The target is a hemerythrin-like metal-binding protein from Desulfobacterales.

Target sequence: MSEKLIWLPAYQVGEPEIDLQHKKLFKMINALQSEYESGNNKTNIQNILEEMGNYLNTHFSCEEGYLKNHPNLAKHRKEHWMFVEKTMKYTRDFDANDAIFEYDILDFLKRWLVNHVLNTDIVFFRELKKQSAVKPDCKCSNQS

Starting nanobody (VHH), numbered sequentially along the chain: EVQLVESGGGLVQAGGSLRLSCVASGITSNNKMKAWYRQPPGNERDWVATILGEWYAYADSVKGRFTVSRDNAKNTLYLQMNSLEPEDTATYYCWDRKGKIWGQGTLVTVSS

This is the structural model for those sequences.
Amino acid sequence: MSEKLIWLPAYQVGEPEIDLQHKKLFKMINALQSEYESGNNKTNIQNILEEMGNYLNTHFSCEEGYLKNHPNLAKHRKEHWMFVEKTMKYTRDFDANDAIFEYDILDFLKRWLVNHVLNTDIVFFRELKKQSAVKPDCKCSNQS
Amino acid sequence: EVQLVESGGGLVQAGGSLRLSCVASGITSNNKMKAWYRQPPGNERDWVATILGEWYAYADSVKGRFTVSRDNAKNTLYLQMNSLEPEDTATYYCWDRKGKIWGQGTLVTVSS
């Protein structure tokens, strides 16, 4: 459970902008793990959590823009809501008390991201490509 | 320095509505985590709602009645409070996570 995330070809959804964003999220979670392992500095962890929260907002908005015409977008967006809500709760709890950043939080982030990419994103983007006519209205560059 | 100023509090009858505003000045971030808290008289400060970009979460006690929103052009965070009950009586505070800064608070009193 202390292994860092390694980007694998199996994680590619086939949209370069989204694949790059997924790689950046992997890098952010790995940075969080490195900080946890090196001394658990509260300020450093708070800064990484802040940056990750801001990036999740940008990433999910961009991803949902690509999927705007997918018939099951509502289900996909529900997964995003659950993840963001839980991440906000962890951040709030960590900021407000003497709580130590726990392995369980790190494990949740890693498991969720990998499962979401493999079981949701890849499926939805493959379905989009079968339609072939979809051109993304990408909002990613306008929101960062 | 970031400064936060809440406004819009006041006396309202049960079942009524209020809209609170929190105006930020100084260096701000449009996509940073921001929140509303409230402190009932004689009690601890309780979390009410959080916004992060387009995403939001609410305390169970206010779900369906309160709505958090923002206007980035005005650097303003809003809390729309509907169906107010006496238990909502509190000083409401805006919280900016990046600056770790609270506002001075705005008092909401809900009469029965």
């Amino acid at each position: 459970m202390s292994e860092k995330l390694i980007w694998l070809p199996a994680y590619q959804v086939g949209e370069p902008e989204i694949d790059l964003q997924h790689k950046k999220l992997f890098k952010m979670i790995n940075a969080l793990q490195s900080e946890y392992e090196s001394g658990n500095n509260k300020t450093n962890i708070q800064n990484i959590l802040e940056e990750m929260g801001n990036y999740l907002n940008t990433h999910f908005s961009c991803e949902e823009g690509y999927l705007k015409n997918h018939p099951n977008l509502a289900k996909h967006r529900k997964e995003h809501w659950m993840f963001v809500e839980k991440t906000m709760k962890y951040t709030r709890d960590f900021d407000a008390n003497d709580a130590i950043f726990e392995y369980d939080i790190l494990d949740f982030l890693k498991r969720w991201l990998v499962n979401h990419v493999l079981n949701t994103d890849i499926v939805f983007f493959r379905e989009l490509k079968k339609q072939s006519a979809v051109k993304p209205d990408c909002k990613c560059s306008n929101q960062s | 320095e970031v400064q936060l100023v809440e406004s819009g509090g006041g006396l309202v009858q049960a079942g009524g509505s209020l809209r609170l505003s929190c105006v930020a000045s100084g260096i701000t971030s449009n996509n940073k985590m921001k929140a509303w808290y409230r402190q009932p008289p004689g009690n601890e400060r309780d979390w009410v709602a959080t916004i992060l970009g387009e995403w939001y979460a609410y305390a169970d006690s206010v779900k369906g009645r309160f709505t958090v929103s923002r206007d980035n052009a005005k650097n303003t965070l809003y809390l729309q409070m509907n169906s107010l009950e006496p238990e909502d009586t509190a000083t409401y505070y805006c919280w900016d996570r990046k600056g770790k800064i609270w506002g001075q608070g705005t008092l909401v009193t809900v009469s029965s």

All structures and effects on binding here are computed from a model's assessment of the interface, and none is measured.

The first variant carries W55→Y + A57→S in the nanobody's CDR2, and predicted affinity increases greatly. W55 hydrogen-bonds to target N57 and lies against target F60, H80, W81 and V84. The smaller tyrosine gives up that bond but still rests on target N57, W81 and V84. Serine keeps alanine's contact with target E85 and adds a hydrogen bond. Either a better-fitting ring or the new bond could explain the gain, and the variant becomes the parent sequence.

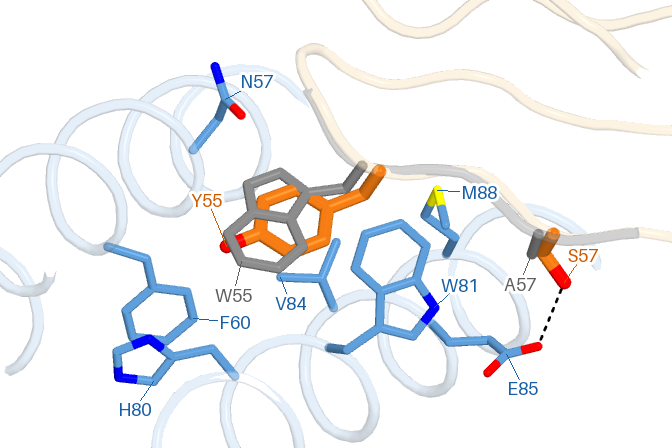
W55→Y + A57→S near target N57, W81, V84 and E85, with old side chains in gray, new ones in orange and target residues in blue. In every panel, a dashed line is a polar contact in that particular model; only those that persist from model to model count as bonds in the text.

With K32→R + M33→Q + E54→K, the nanobody is predicted to bind more tightly. In CDR1, position 32 only grazes the target before and after, while glutamine loosens methionine's packing against target M88 and T91. The clearer change is in CDR2, where E54 sits near the like charge of target E64 and lysine forms a salt bridge instead. This reversal plausibly helps, although K54 is close to the positive target R77. All three substitutions are carried forward.

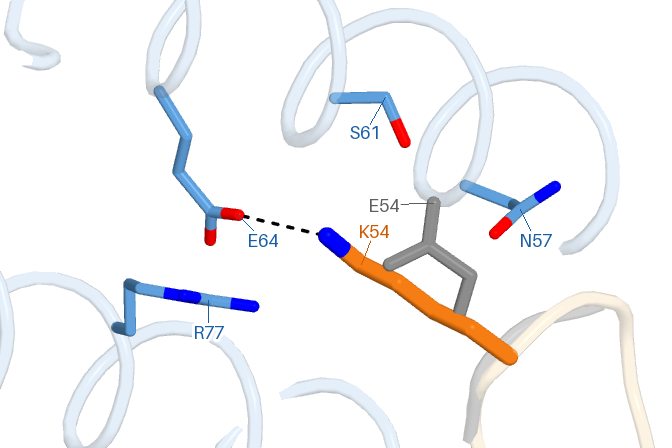
E54→K beside target N57, S61, E64 and R77.

Y56→K + K100→R gives a poorer predicted binder. In CDR3, arginine turns a faint contact with target Q46 into packing and a hydrogen bond. In CDR2, however, lysine hardly reaches target W81, where the tyrosine ring rested. Losing that aromatic contact probably outweighs the gain, and the parent sequence stays.

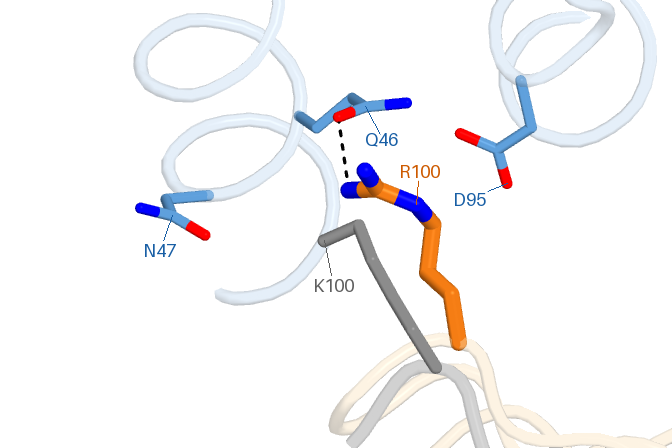
K100→R with target Q46, N47 and D95.

For N31→L + Y55→M, the predicted effect is strongly negative. In the parent sequence, N31 of CDR1 hydrogen-bonds to target N57, and Y55 fits against target N57, F60, W81 and V84. Leucine cannot make that bond and methionine has no ring, but the variant cannot be placed reliably, so its contacts are unknown.

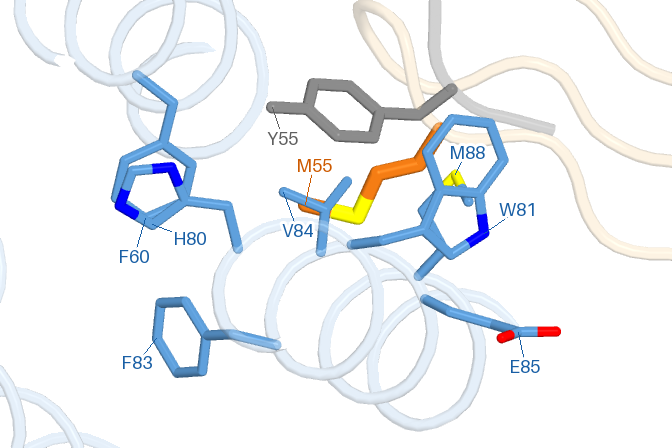
Y55→M laid onto the parent's pose, near target F60, W81 and V84.

Y55→K + K100→R is expected to be a much weaker binder. No dependable binding arrangement emerges. K100 had little contact to lose, so suspicion falls on position 55, where a flexible, charged chain replaces a ring on a largely hydrophobic patch.

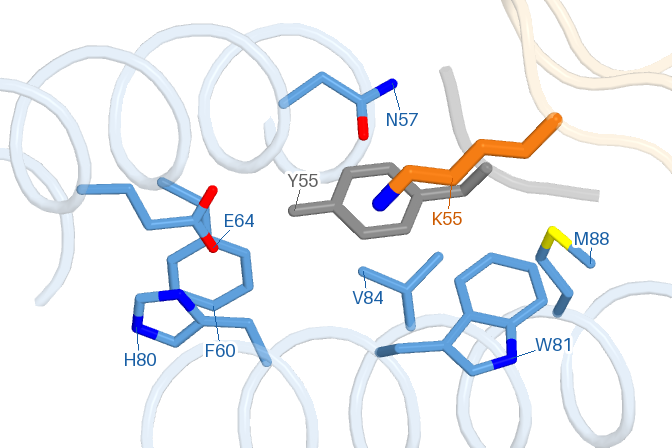
Y55→K among target N57, F60, W81 and V84.

Predicted affinity decreases sharply for T50→H + Y55→K + S57→T, all in CDR2. Besides removing the ring, this variant enlarges a residue at the edge of target M88 and R92 and adds a branch to the one bonded to target E85. Its placement is too uncertain to separate these effects.

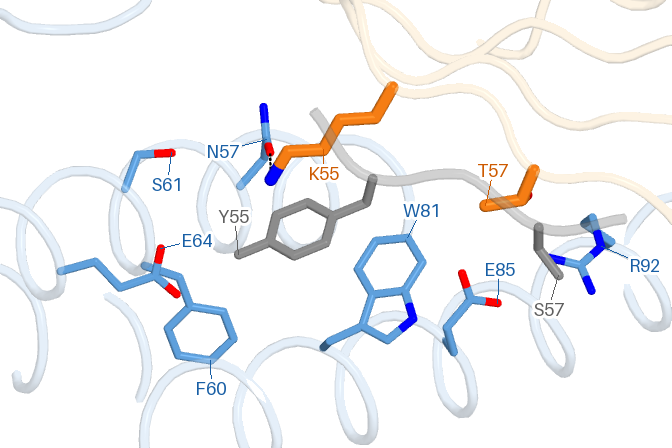
Y55→K + S57→T with target F60, W81 and E85.

R97→Y + K100→R, both in CDR3, yields a better predicted binder. R97 formed salt bridges with target E50 and D95, whereas tyrosine lies along target T91, R92 and D95. R100 goes beyond lysine's light touch, packing against target Q46 and hydrogen-bonding to target N47. Meanwhile, binder R32 gains salt bridges to target E50 and E51. Giving up salt bridges may be affordable when another residue takes over part of the job. This variant is the new parent sequence.

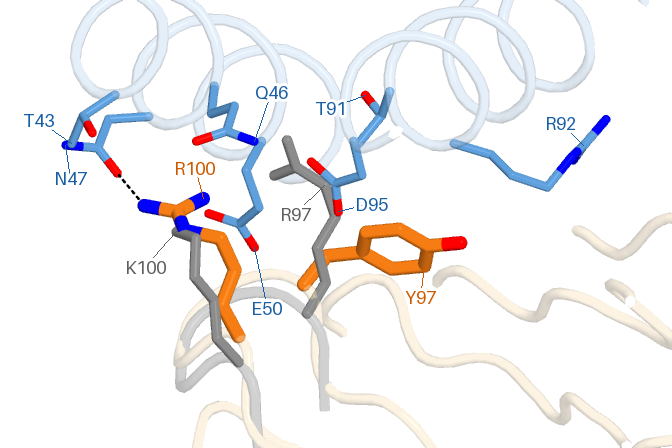
R97→Y + K100→R with target Q46, N47, E50, T91, R92 and D95.

The CDR2 variant L52→F + S57→L is predicted to bind far more weakly. Phenylalanine keeps leucine's contacts and adds target V84, and L57 spreads over target W81, E85 and M88. Yet serine's hydrogen bond to target E85 disappears, as do the links from binder R32 to target E51 and from binder Q33 to the backbone of target M88. The added bulk seems to disturb polar contacts across the interface.

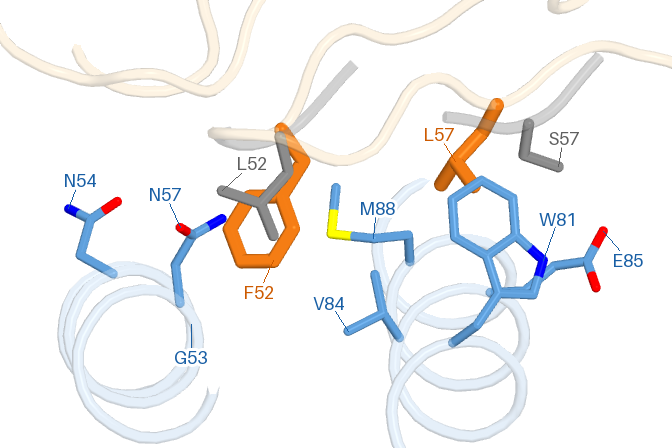
L52→F + S57→L near target G53, N57, V84, E85 and M88.

Y97→E + R100→L has a large negative predicted effect. Glutamate keeps only target T91 from tyrosine's packing partners and brings a like charge near target E50. Leucine loses arginine's hold on target Q46 and N47, and binder R32 loses its salt bridges. A more negative CDR3 appears ill suited to this acidic surface, despite some new contacts elsewhere.

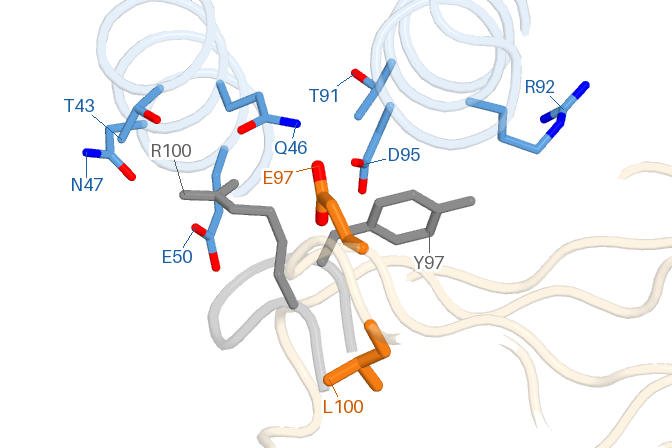
Y97→E + R100→L with target Q46, N47, E50 and T91.

N31→Y + K54→Y makes a much poorer predicted binder. Position 31 goes from marginal contact to nothing lasting. Y54 makes a backbone hydrogen bond to target N57 but cannot replace lysine's salt bridge with target E64, and binder Q33 lets go of target M88 and T91. Both losses may contribute.

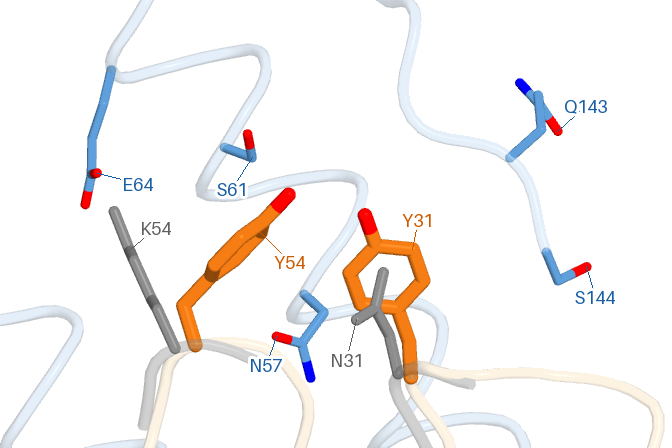
N31→Y + K54→Y with target N57, S61, E64 and S144.

With R32→N + Y55→S + R100→Q, predicted affinity decreases steeply. The substitutions remove the charge paired with target E50 and E51, the ring against target W81 and V84, and the arginine reaching target N47. The modelled complex is unreliable, and no single substitution can be blamed.

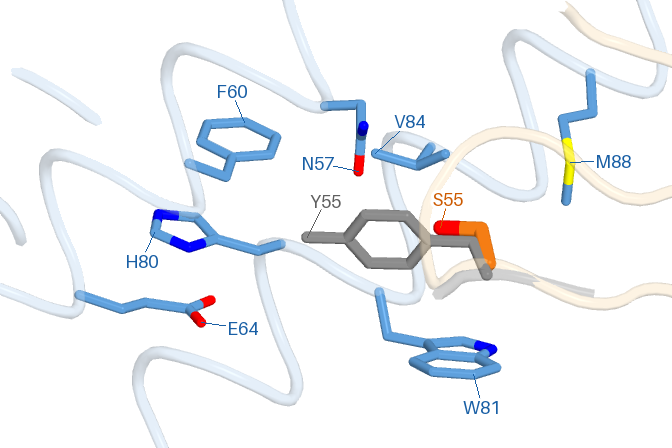
Y55→S overlaid on the parent's pose, with target N57, W81, V84 and M88.

R32→H + Y56→T is expected to be a weaker binder. Histidine still touches target N54 and hydrogen-bonds to target E50, but lacks arginine's salt bridges. Threonine only brushes target W81, and binder R100 loses its bond to target N47. As with Y56→K, the missing ring may be part of the cost.

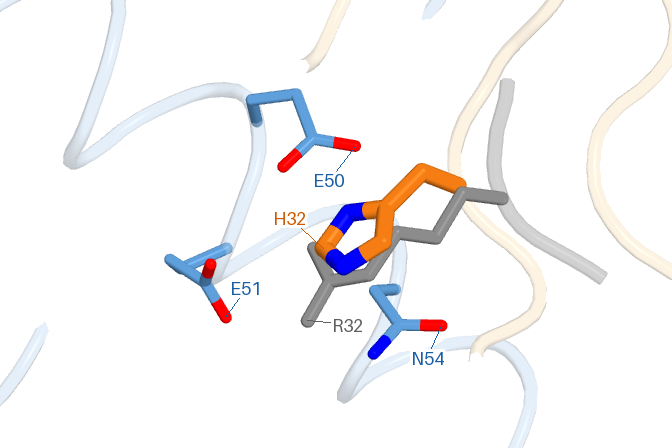
R32→H facing target E50, E51 and N54.

For S29→A + S57→R, the predicted effect is negative. S29 in CDR1 had only a slight contact with target N54 to lose. Arginine might seem a natural partner for target E85, but it lies against target E85, M88 and K89 without a salt bridge, and serine's hydrogen bond is gone. Binder Q33 also loses its contacts, suggesting that the long side chain shifts the fit.

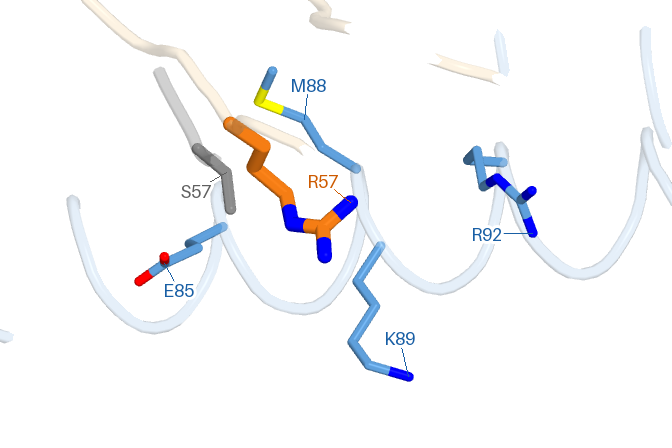
S57→R alongside target E85, M88, K89 and R92.

N31→A + Y55→Q is predicted to bind much more weakly. The variant finds no convincing position on the target. Since binder N31 is marginal in the parent sequence, the likelier cause is trading the broad ring of Y55 for a polar amide.

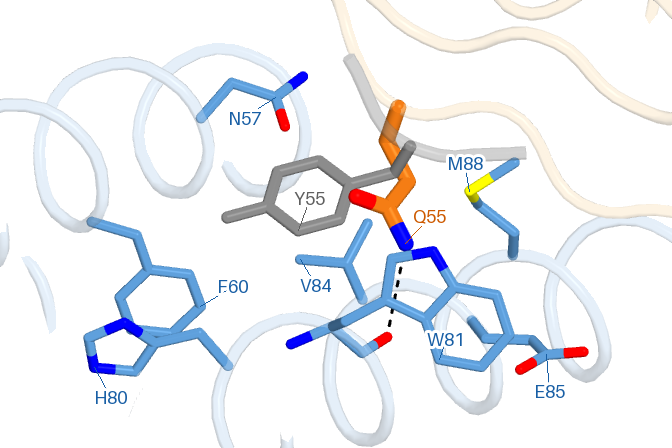
Y55→Q among target N57, W81, V84 and M88.

R32→Q + K54→N + Y97→N lowers predicted affinity. The neutral amides at 32 and 54 forfeit the salt bridges to target E50, E51 and E64, and N97 only skims target E50 and T91 in place of tyrosine's packing. Binder N31 and Q33 gain hydrogen bonds to target N57 and R92 respectively, which may soften the loss.

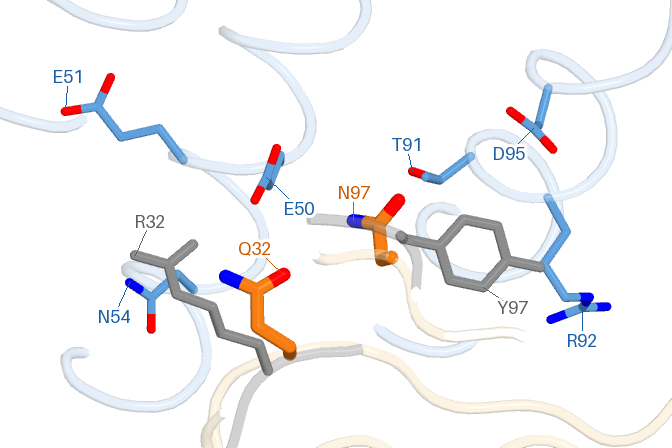
R32→Q + Y97→N with target E50, E51, T91, R92 and D95.

Y55→L + Y56→L is a far poorer predicted binder. Both tyrosines touch target W81 in the parent sequence, while the variant has no trustworthy docked structure. Leucine is hydrophobic too, so the result suggests that this patch also calls for the size and flat shape of a ring.

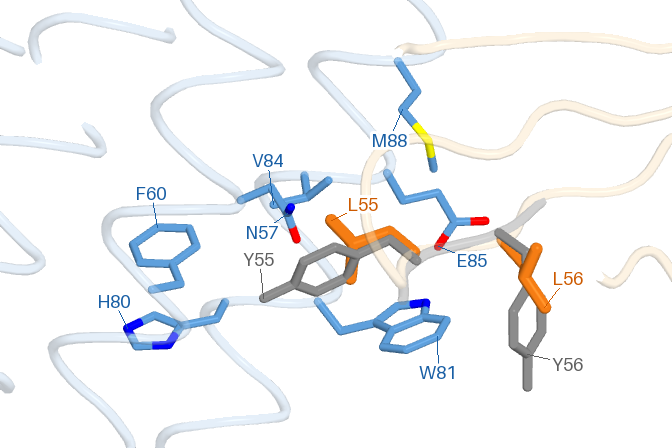
Y55→L + Y56→L superimposed on the parent's pose, near target W81, V84 and M88.

L52→Y + Y55→M + W95→K has a strongly negative predicted effect. It enlarges the residue lying against target G53, removes the ring at 55, and replaces the CDR3 tryptophan that hydrogen-bonds to target D95. With the variant's placement unresolved, contacts cannot show which matters most.

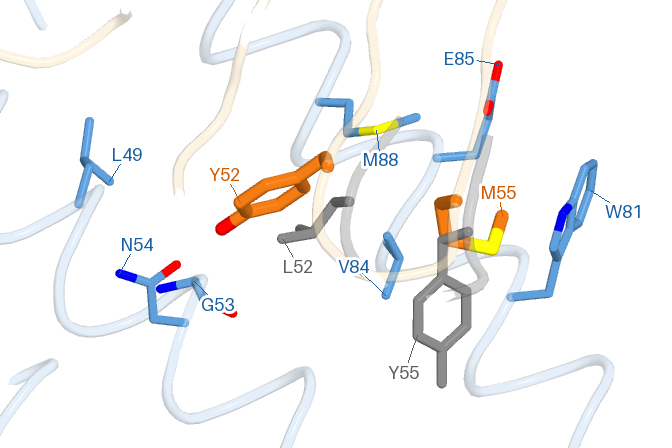
L52→Y + Y55→M with target G53, W81, V84 and M88.

The best design overall carries K32→R + M33→Q + E54→K + W55→Y + A57→S + R97→Y + K100→R and is predicted to bind far more tightly than the start, with a confidently modelled interface.

Final sequence: EVQLVESGGGLVQAGGSLRLSCVASGITSNNRQKAWYRQPPGNERDWVATILGKYYSYADSVKGRFTVSRDNAKNTLYLQMNSLEPEDTATYYCWDYKGRIWGQGTLVTVSS

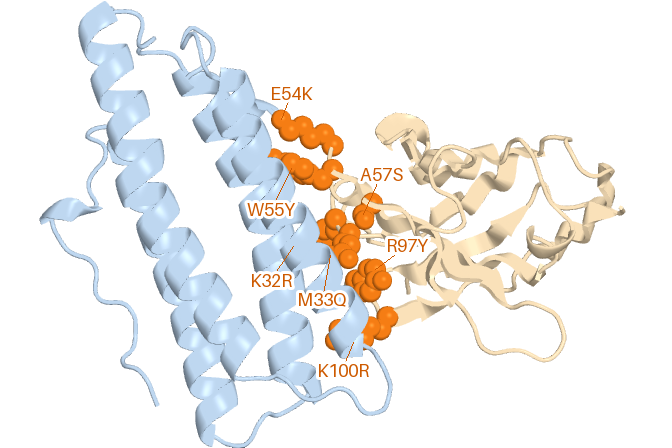
The final complex, with the target in pale blue, the binder in pale orange and side chains that differ from the start as orange spheres.

For this target, the predictions favor a CDR2 with aromatic rings at 55 and 56, both against target W81 and with Y55 also covering target N57, V84 and M88. Every variant that replaces Y55 with a nonaromatic residue fares far worse, although each also carries other substitutions. Nearby, they favor modest size, with leucine at 52 against target G53 and serine at 57 bonded to target E85.

Around this center, the predictions favor positive side chains: binder R32 and K98 at target E50 and E51, binder K54 at target E64, and binder R100 at target Q46 and N47. Binder Q33 supplies an amide for the backbone of target M88, while the aromatic binder residues W47, W95 and Y97 cover the stretch from target T91 to D95. The changes to avoid are removing the CDR2 rings, crowding positions 52 and 57, neutralizing the salt bridges, and placing acidic side chains near target E50 or E64.